# Mutating a minibinder against a bacterial cyclic nucleotide-binding domain-containing protein

Target, a bacterial cyclic nucleotide-binding domain-containing protein: MLAEDEKHALDPRAGRKEGDPVRILHRELFFKGKTIISQGDEAFRAYYIESGRVEVLINEGGVELKVSELGPGDIFGEMALIDKGPRSATVRALEDTATTVISRDEIEGRIKSIHDKAIRALINLLIARLKDTTRGQAQHYKNLAEFQDRVTGMVDRVHLGVDKKKREDFRAEVEPLLDQLQKVMDRYQKGG

Starting minibinder: DLEREIRIFYALAKSFGLSPPDRGLFVGVMLAIFFGGIPIPDPEELEKPKSPEELYRAIRRRR

All structures and effects on binding described here came from computation, and none was measured in an experiment.

## Round 1: I33E + F34H

I33E + F34H was expected to be a weaker binder than the starting design, which remained the template, the best design so far. Both positions lay in the binder's second helix. I33 had rested against target R110, I111, I114 and I123, and F34 against target L25, E106, I107 and R110. The variant could not be placed reliably on the target. Putting charged and polar groups into this largely hydrophobic patch was probably unfavorable, although the two mutations could not be judged separately.

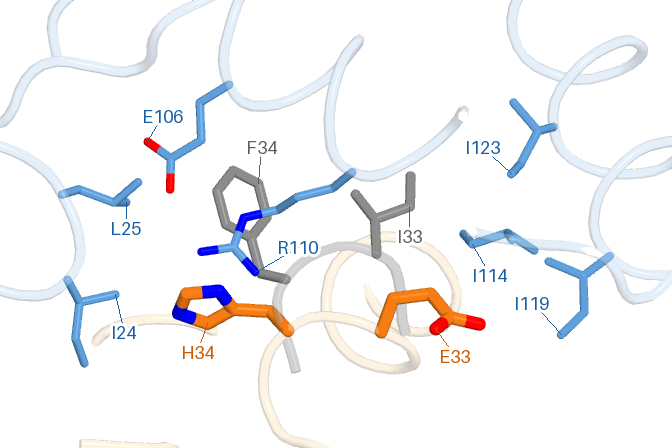
I33E + F34H overlaid on the earlier design's pose near target L25, E106, R110, I114 and I123, with old side chains in gray, new ones in orange and target residues in blue. In every panel, a dashed line is a polar contact in that particular model; the discussion ignores those that don't recur across predictions.

## Round 2: F16L + R63Q

With F16L + R63Q, the design was expected to be a stronger binder, and it became the template. F16, in the first helix, had reached target E78, L81, I82, L130 and T134, whereas L16 retained only E78. Nearby, binder S15 gained a hydrogen bond to target E78, and binder L12 gained contact with target I102. The smaller leucine may have let the helix settle more closely. C-terminal position 63 had no lasting contact with either side chain, but a contribution from R63Q could not be excluded.

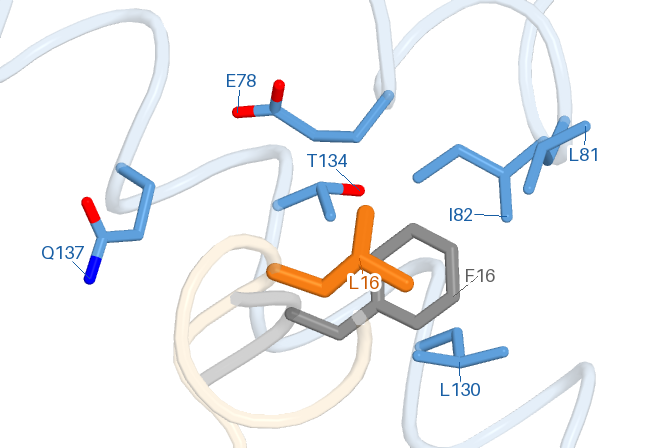
F16L beside target E78, L81, I82, L130, T134 and Q137.

## Round 3: D1S

D1S gave a design expected to be a stronger binder and was carried forward. Neither aspartate nor serine at the binder's N-terminus engaged the target. Binder L25 gained contact with target L122, but that distant change offered no clear explanation for the result.

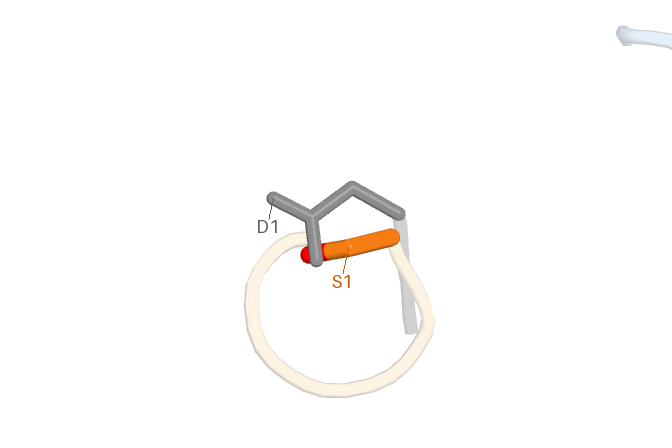
D1S, with no target residue near enough to be drawn.

## Round 4: L12M + L16N

The L12M + L16N variant was expected to be a far weaker binder, and the template was retained. In the template, binder L12 sat among target I75, E78, L81 and I102, while binder L16, a helical turn away, touched target E78 and I82. No dependable model of the variant complex emerged. Methionine is hydrophobic but longer and more flexible than leucine, and asparagine is polar and less suited to a helix. Either could have disturbed this pair of nonpolar contacts.

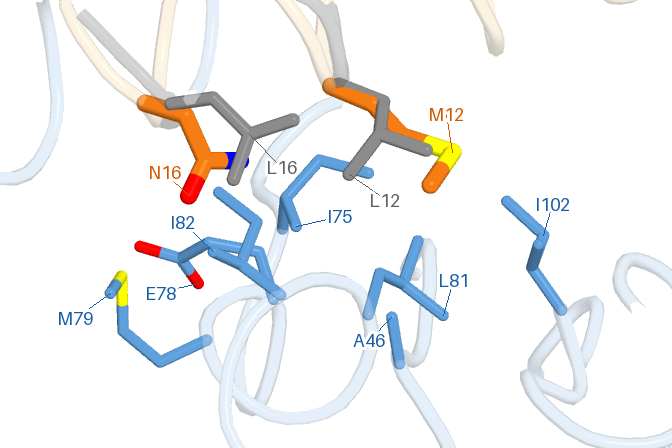
L12M + L16N overlaid on the earlier design's pose, with target I75, E78, L81, I82 and I102.

## Round 5: I40L

I40L was expected to be about as strong a binder as the template and was not adopted. I40, in the loop after the second helix, had no persistent contact, and L40 only grazed target L122. Contacts from binder L25 to target L122 and from binder F35 to target P21 were lost. This peripheral position appeared to accept either isomer.

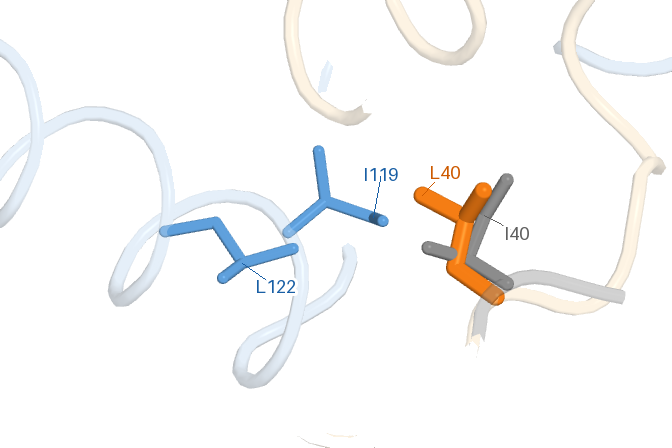
I40L near target I119 and L122.

## Round 6: E47D

After E47D, the design was expected to be a weaker binder, so glutamate was kept. E47, in the third helix, had formed a salt bridge with target R129, which D47 did not maintain. Aspartate carries the same charge on a side chain one methylene shorter, suggesting that reach mattered here. Elsewhere, binder I33 gained contact with target I123, while binder L12 and F35 lost target E78 and P21, respectively.

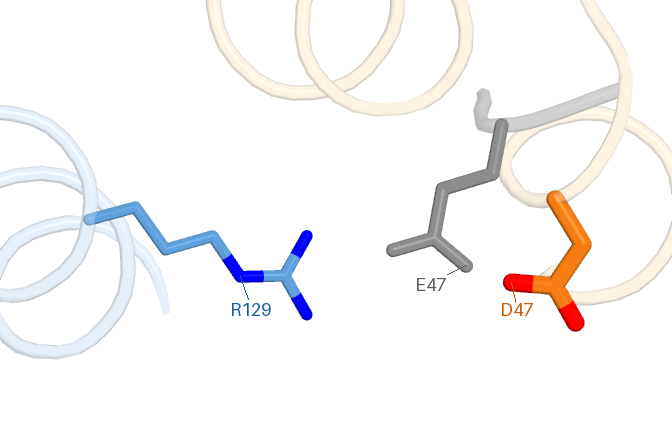
E47D and target R129.

## Round 7: A11G

A11G produced a variant expected to be a far weaker binder, and it was dropped. The methyl group of A11, in the first helix, had fitted against Y48 and I75 on the target's strands. With glycine, the binder's position became uncertain. Glycine both removes that methyl group and makes a helix less stable, so the cost may have come from packing, folding or both.

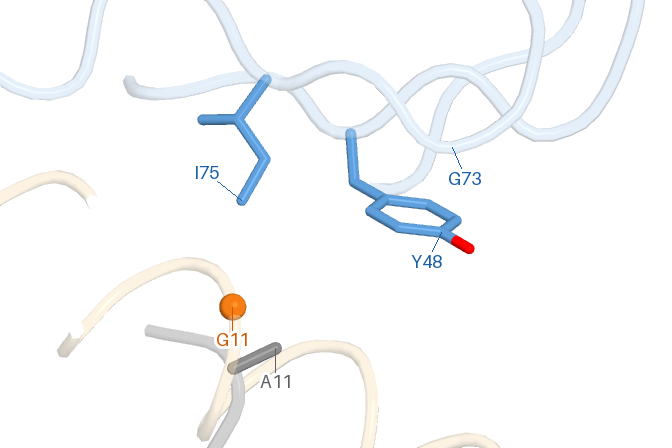
A11G facing target Y48, G73 and I75.

## Round 8: L16F + F26Y + F34N

Combining L16F + F26Y + F34N gave a design expected to be a far weaker binder, leaving the template unchanged. The restored F16 added target L81 to the E78 and I82 contacts of leucine, but the hydrogen bond from binder S15 to target E78 disappeared, reversing the gain in round 2. In the second helix, Y26 lost the contact F26 had made with target L126, perhaps because its hydroxyl suited the nonpolar surroundings poorly.

F34 had covered target I24, L25, E106, I107 and R110. The smaller, polar N34 kept only I24 and made a backbone hydrogen bond with R110. Binder I8 also gained target L25, and binder F35 lost target P21. Reduced hydrophobic coverage was a plausible cause, but no single mutation could be assigned the loss.

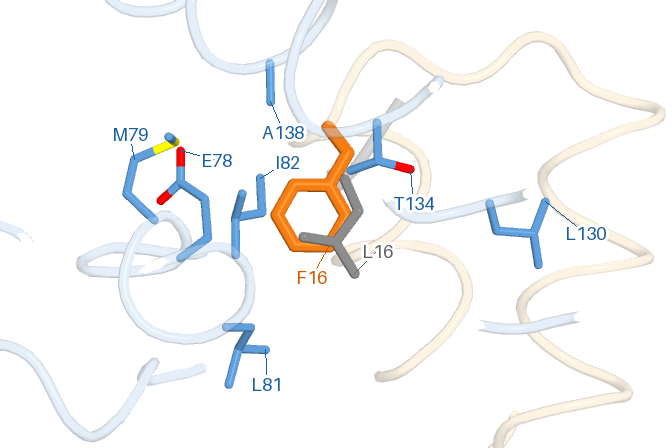
L16F with target E78, L81, I82, L130 and T134.

## Round 9: V27L + I33L + R60A

V27L + I33L + R60A was expected to be a far weaker binder and was set aside. Of these binder residues, only I33 had consistently touched the target, at R110 and I111, and the variant had no trustworthy bound arrangement. Leucine preserves hydrophobicity but moves the branch point, so position 33 may have been sensitive to shape. V27L in the second helix or R60A in the fourth could instead have affected the binder's own fold.

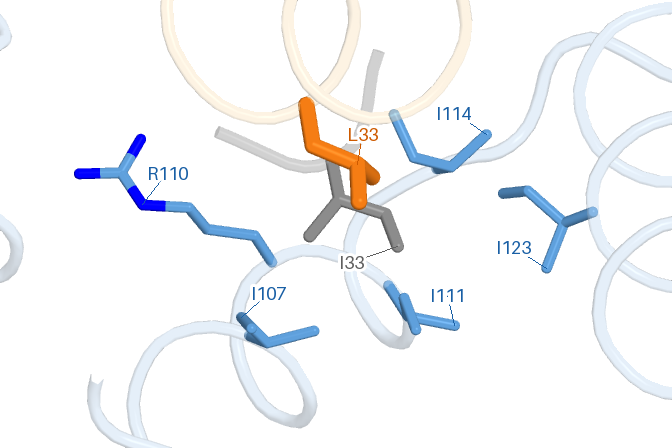
I33L among target I107, R110, I111, I114 and I123.

## Round 10: L12T

With L12T alone, the design was expected to be a far weaker binder, and leucine was retained. L12 had been well seated among target I75, E78, L81 and I102, but T12 only brushed them. Binder L25 also lost contact with target L122. This mutation isolated position 12 as important, probably because the short, polar threonine could not fill the mostly hydrophobic site.

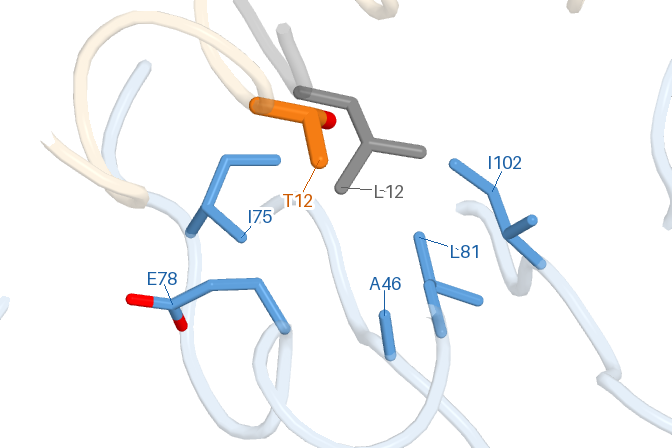
L12T with target A46, I75, E78, L81 and I102.

## Round 11: I38V + P43L + R60E

The I38V + P43L + R60E variant was expected to be a stronger binder and replaced the template. P43, in the third helix, had made only marginal contact with target L122, whereas L43 lay against target L125. Binder F35 gained target L25 and lost target P21. Loop position 38 and fourth-helix position 60 remained without stable contacts. Extra hydrophobic contact from L43 was the most direct explanation, though its effect was not separated from the other two mutations.

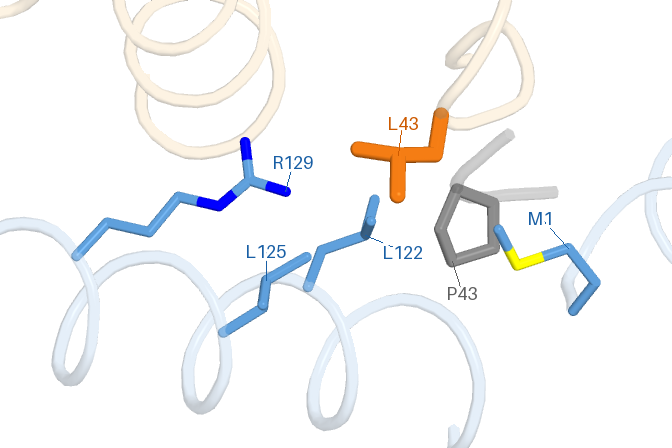
P43L near target L122, L125 and R129.

## Round 12: L12A + D22E + F26Y

L12A + D22E + F26Y yielded a design expected to be a far weaker binder, and none of the three was kept. In the template, binder L12 occupied the site at target I75, E78, L81 and I102, binder D22 formed a salt bridge with target R129, and binder F26 touched target L126. The variant's placement was too uncertain to assign contacts. Given round 10, shortening L12 was a likely contributor, although the longer E22 or the hydroxyl of Y26 may also have fitted poorly.

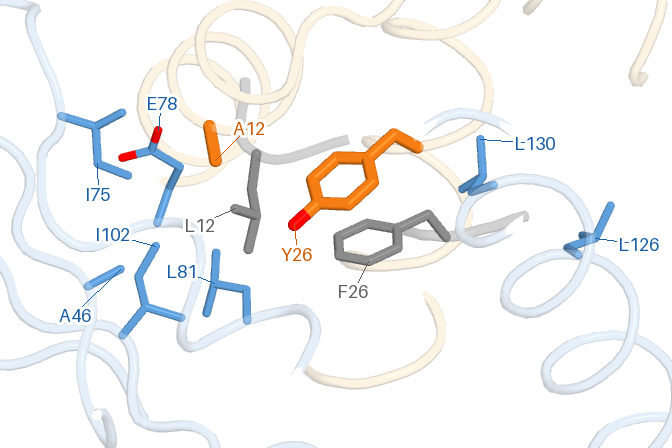
L12A + F26Y with target I75, E78, L81, I102, L126 and L130.

## Round 13: L16N + F35N + D42N

Introducing L16N + F35N + D42N left a variant expected to be a far weaker binder, so the template stood. Binder L16 had contacted target E78 and I82, and F35, just after the second helix, had lain against R23 and L25 in a target loop. Binder D42, also in a loop, had no regular partner on the target. The complex could not be modelled reliably, possibly because polar amides had replaced two hydrophobic interface side chains.

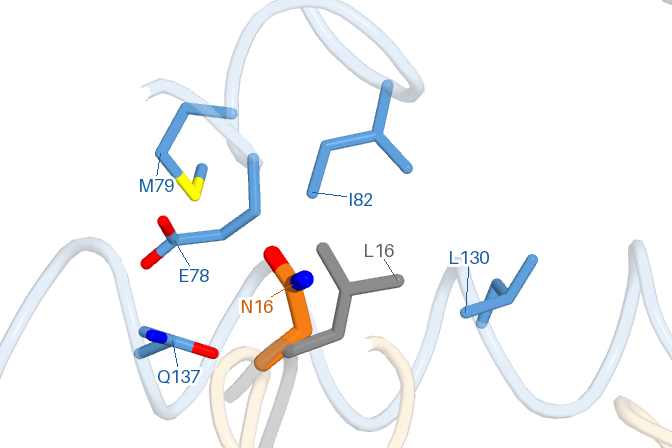
L16N overlaid on the earlier design's pose, beside target E78, M79, I82, L130 and Q137.

## Round 14: I40L + A58L

For I40L + A58L, the design was expected to be neither a stronger nor a weaker binder, and it was not taken forward. Binder I40 now rested on target I119, and L40 made only a light contact there. Position 58, in the fourth helix, did not engage the target before or after. As in round 5, leucine at position 40 appeared to be tolerated.

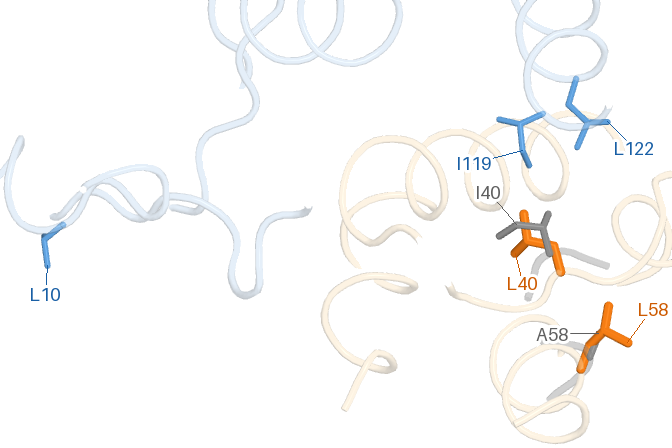
I40L + A58L, with target L10, I119 and L122.

## Round 15: F35N + R62L

The design carrying F35N + R62L was expected to be a far weaker binder and was discarded. N35 gave up the contacts of F35 with target R23 and L25 and merely skimmed target P21. Binder E5, F9 and L25 lost target L25, I102 and L126, respectively, while binder I33 and F34 gained target I123 and I24. Position 62, in the fourth helix, had no sustained contact in either form. Together with round 13, this pointed to the loss of the aromatic ring, although F35N was never tested alone.

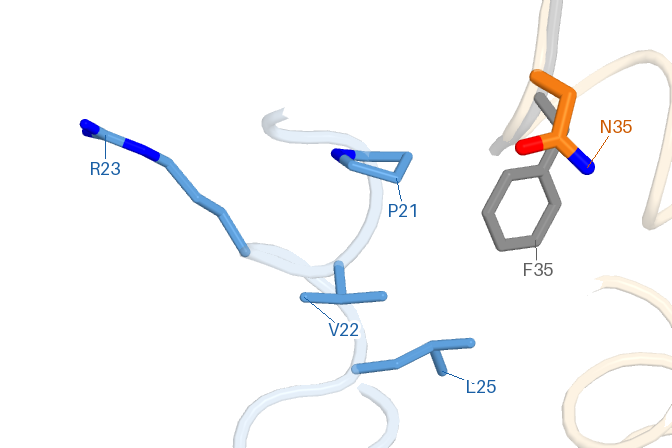
F35N near target P21, V22, R23 and L25.

## Round 16: P49A

P49A was expected to be a binder of about unchanged strength, and the template was kept. Neither proline nor alanine at this loop position held a contact with the target, consistent with the small effect.

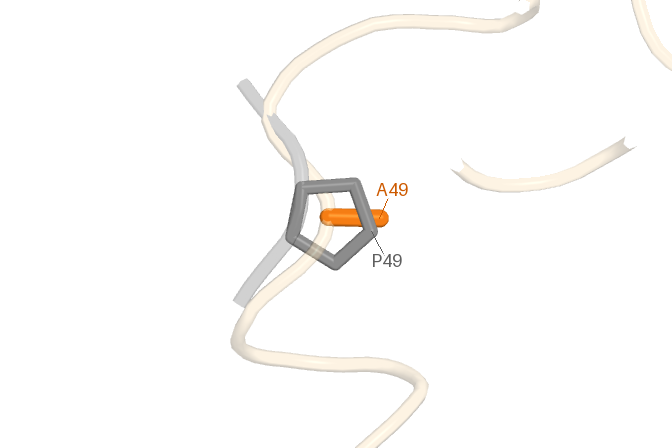
P49A, with no target residue close enough to be shown.

## The final design

The best design came from round 11 and carried D1S + F16L + I38V + P43L + R60E + R63Q. It was expected to be a far stronger binder than the starting design, and its interface was predicted with confidence.

Final sequence: SLEREIRIFYALAKSLGLSPPDRGLFVGVMLAIFFGGVPIPDLEELEKPKSPEELYRAIERRQ

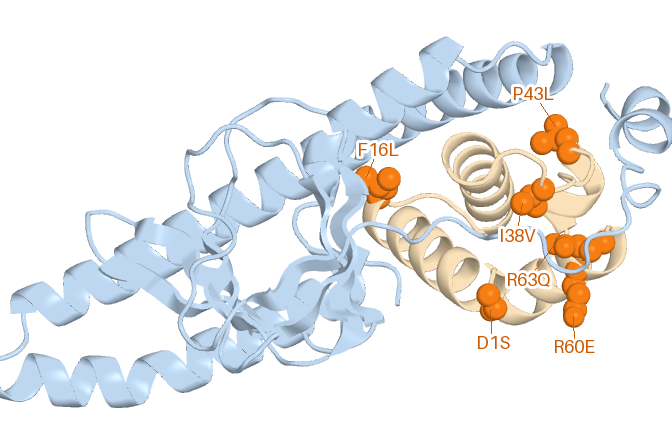
The whole final complex, with the target in pale blue, the binder in pale orange and side chains that differ from the start as orange spheres.

## What the predictions favored

In the binder's first helix, the predictions favored alanine at 11 against target Y48 and I75, and leucine at 12 among target I75, E78, L81 and I102. Single mutations supported both. Leucine at 16 was present in the best designs, alongside a hydrogen bond from binder S15 to target E78.

In and just after the second helix, they favored retaining the hydrophobic F26, I33, F34 and F35, which together covered target R23, L25, I107, R110, I111 and L126. That evidence came only from combined mutations, as did the support for binder L43 against target L125. Target R129 paired with binder D22 and E47, and position 47 appeared to need the length of glutamate.

The predictions argued against glycine at 11, a short or polar residue at 12 and aspartate at 47, and less directly against polar replacements at 16, 26 and 33 to 35. Binder positions 40, 49 and 58 tolerated the mutations tried.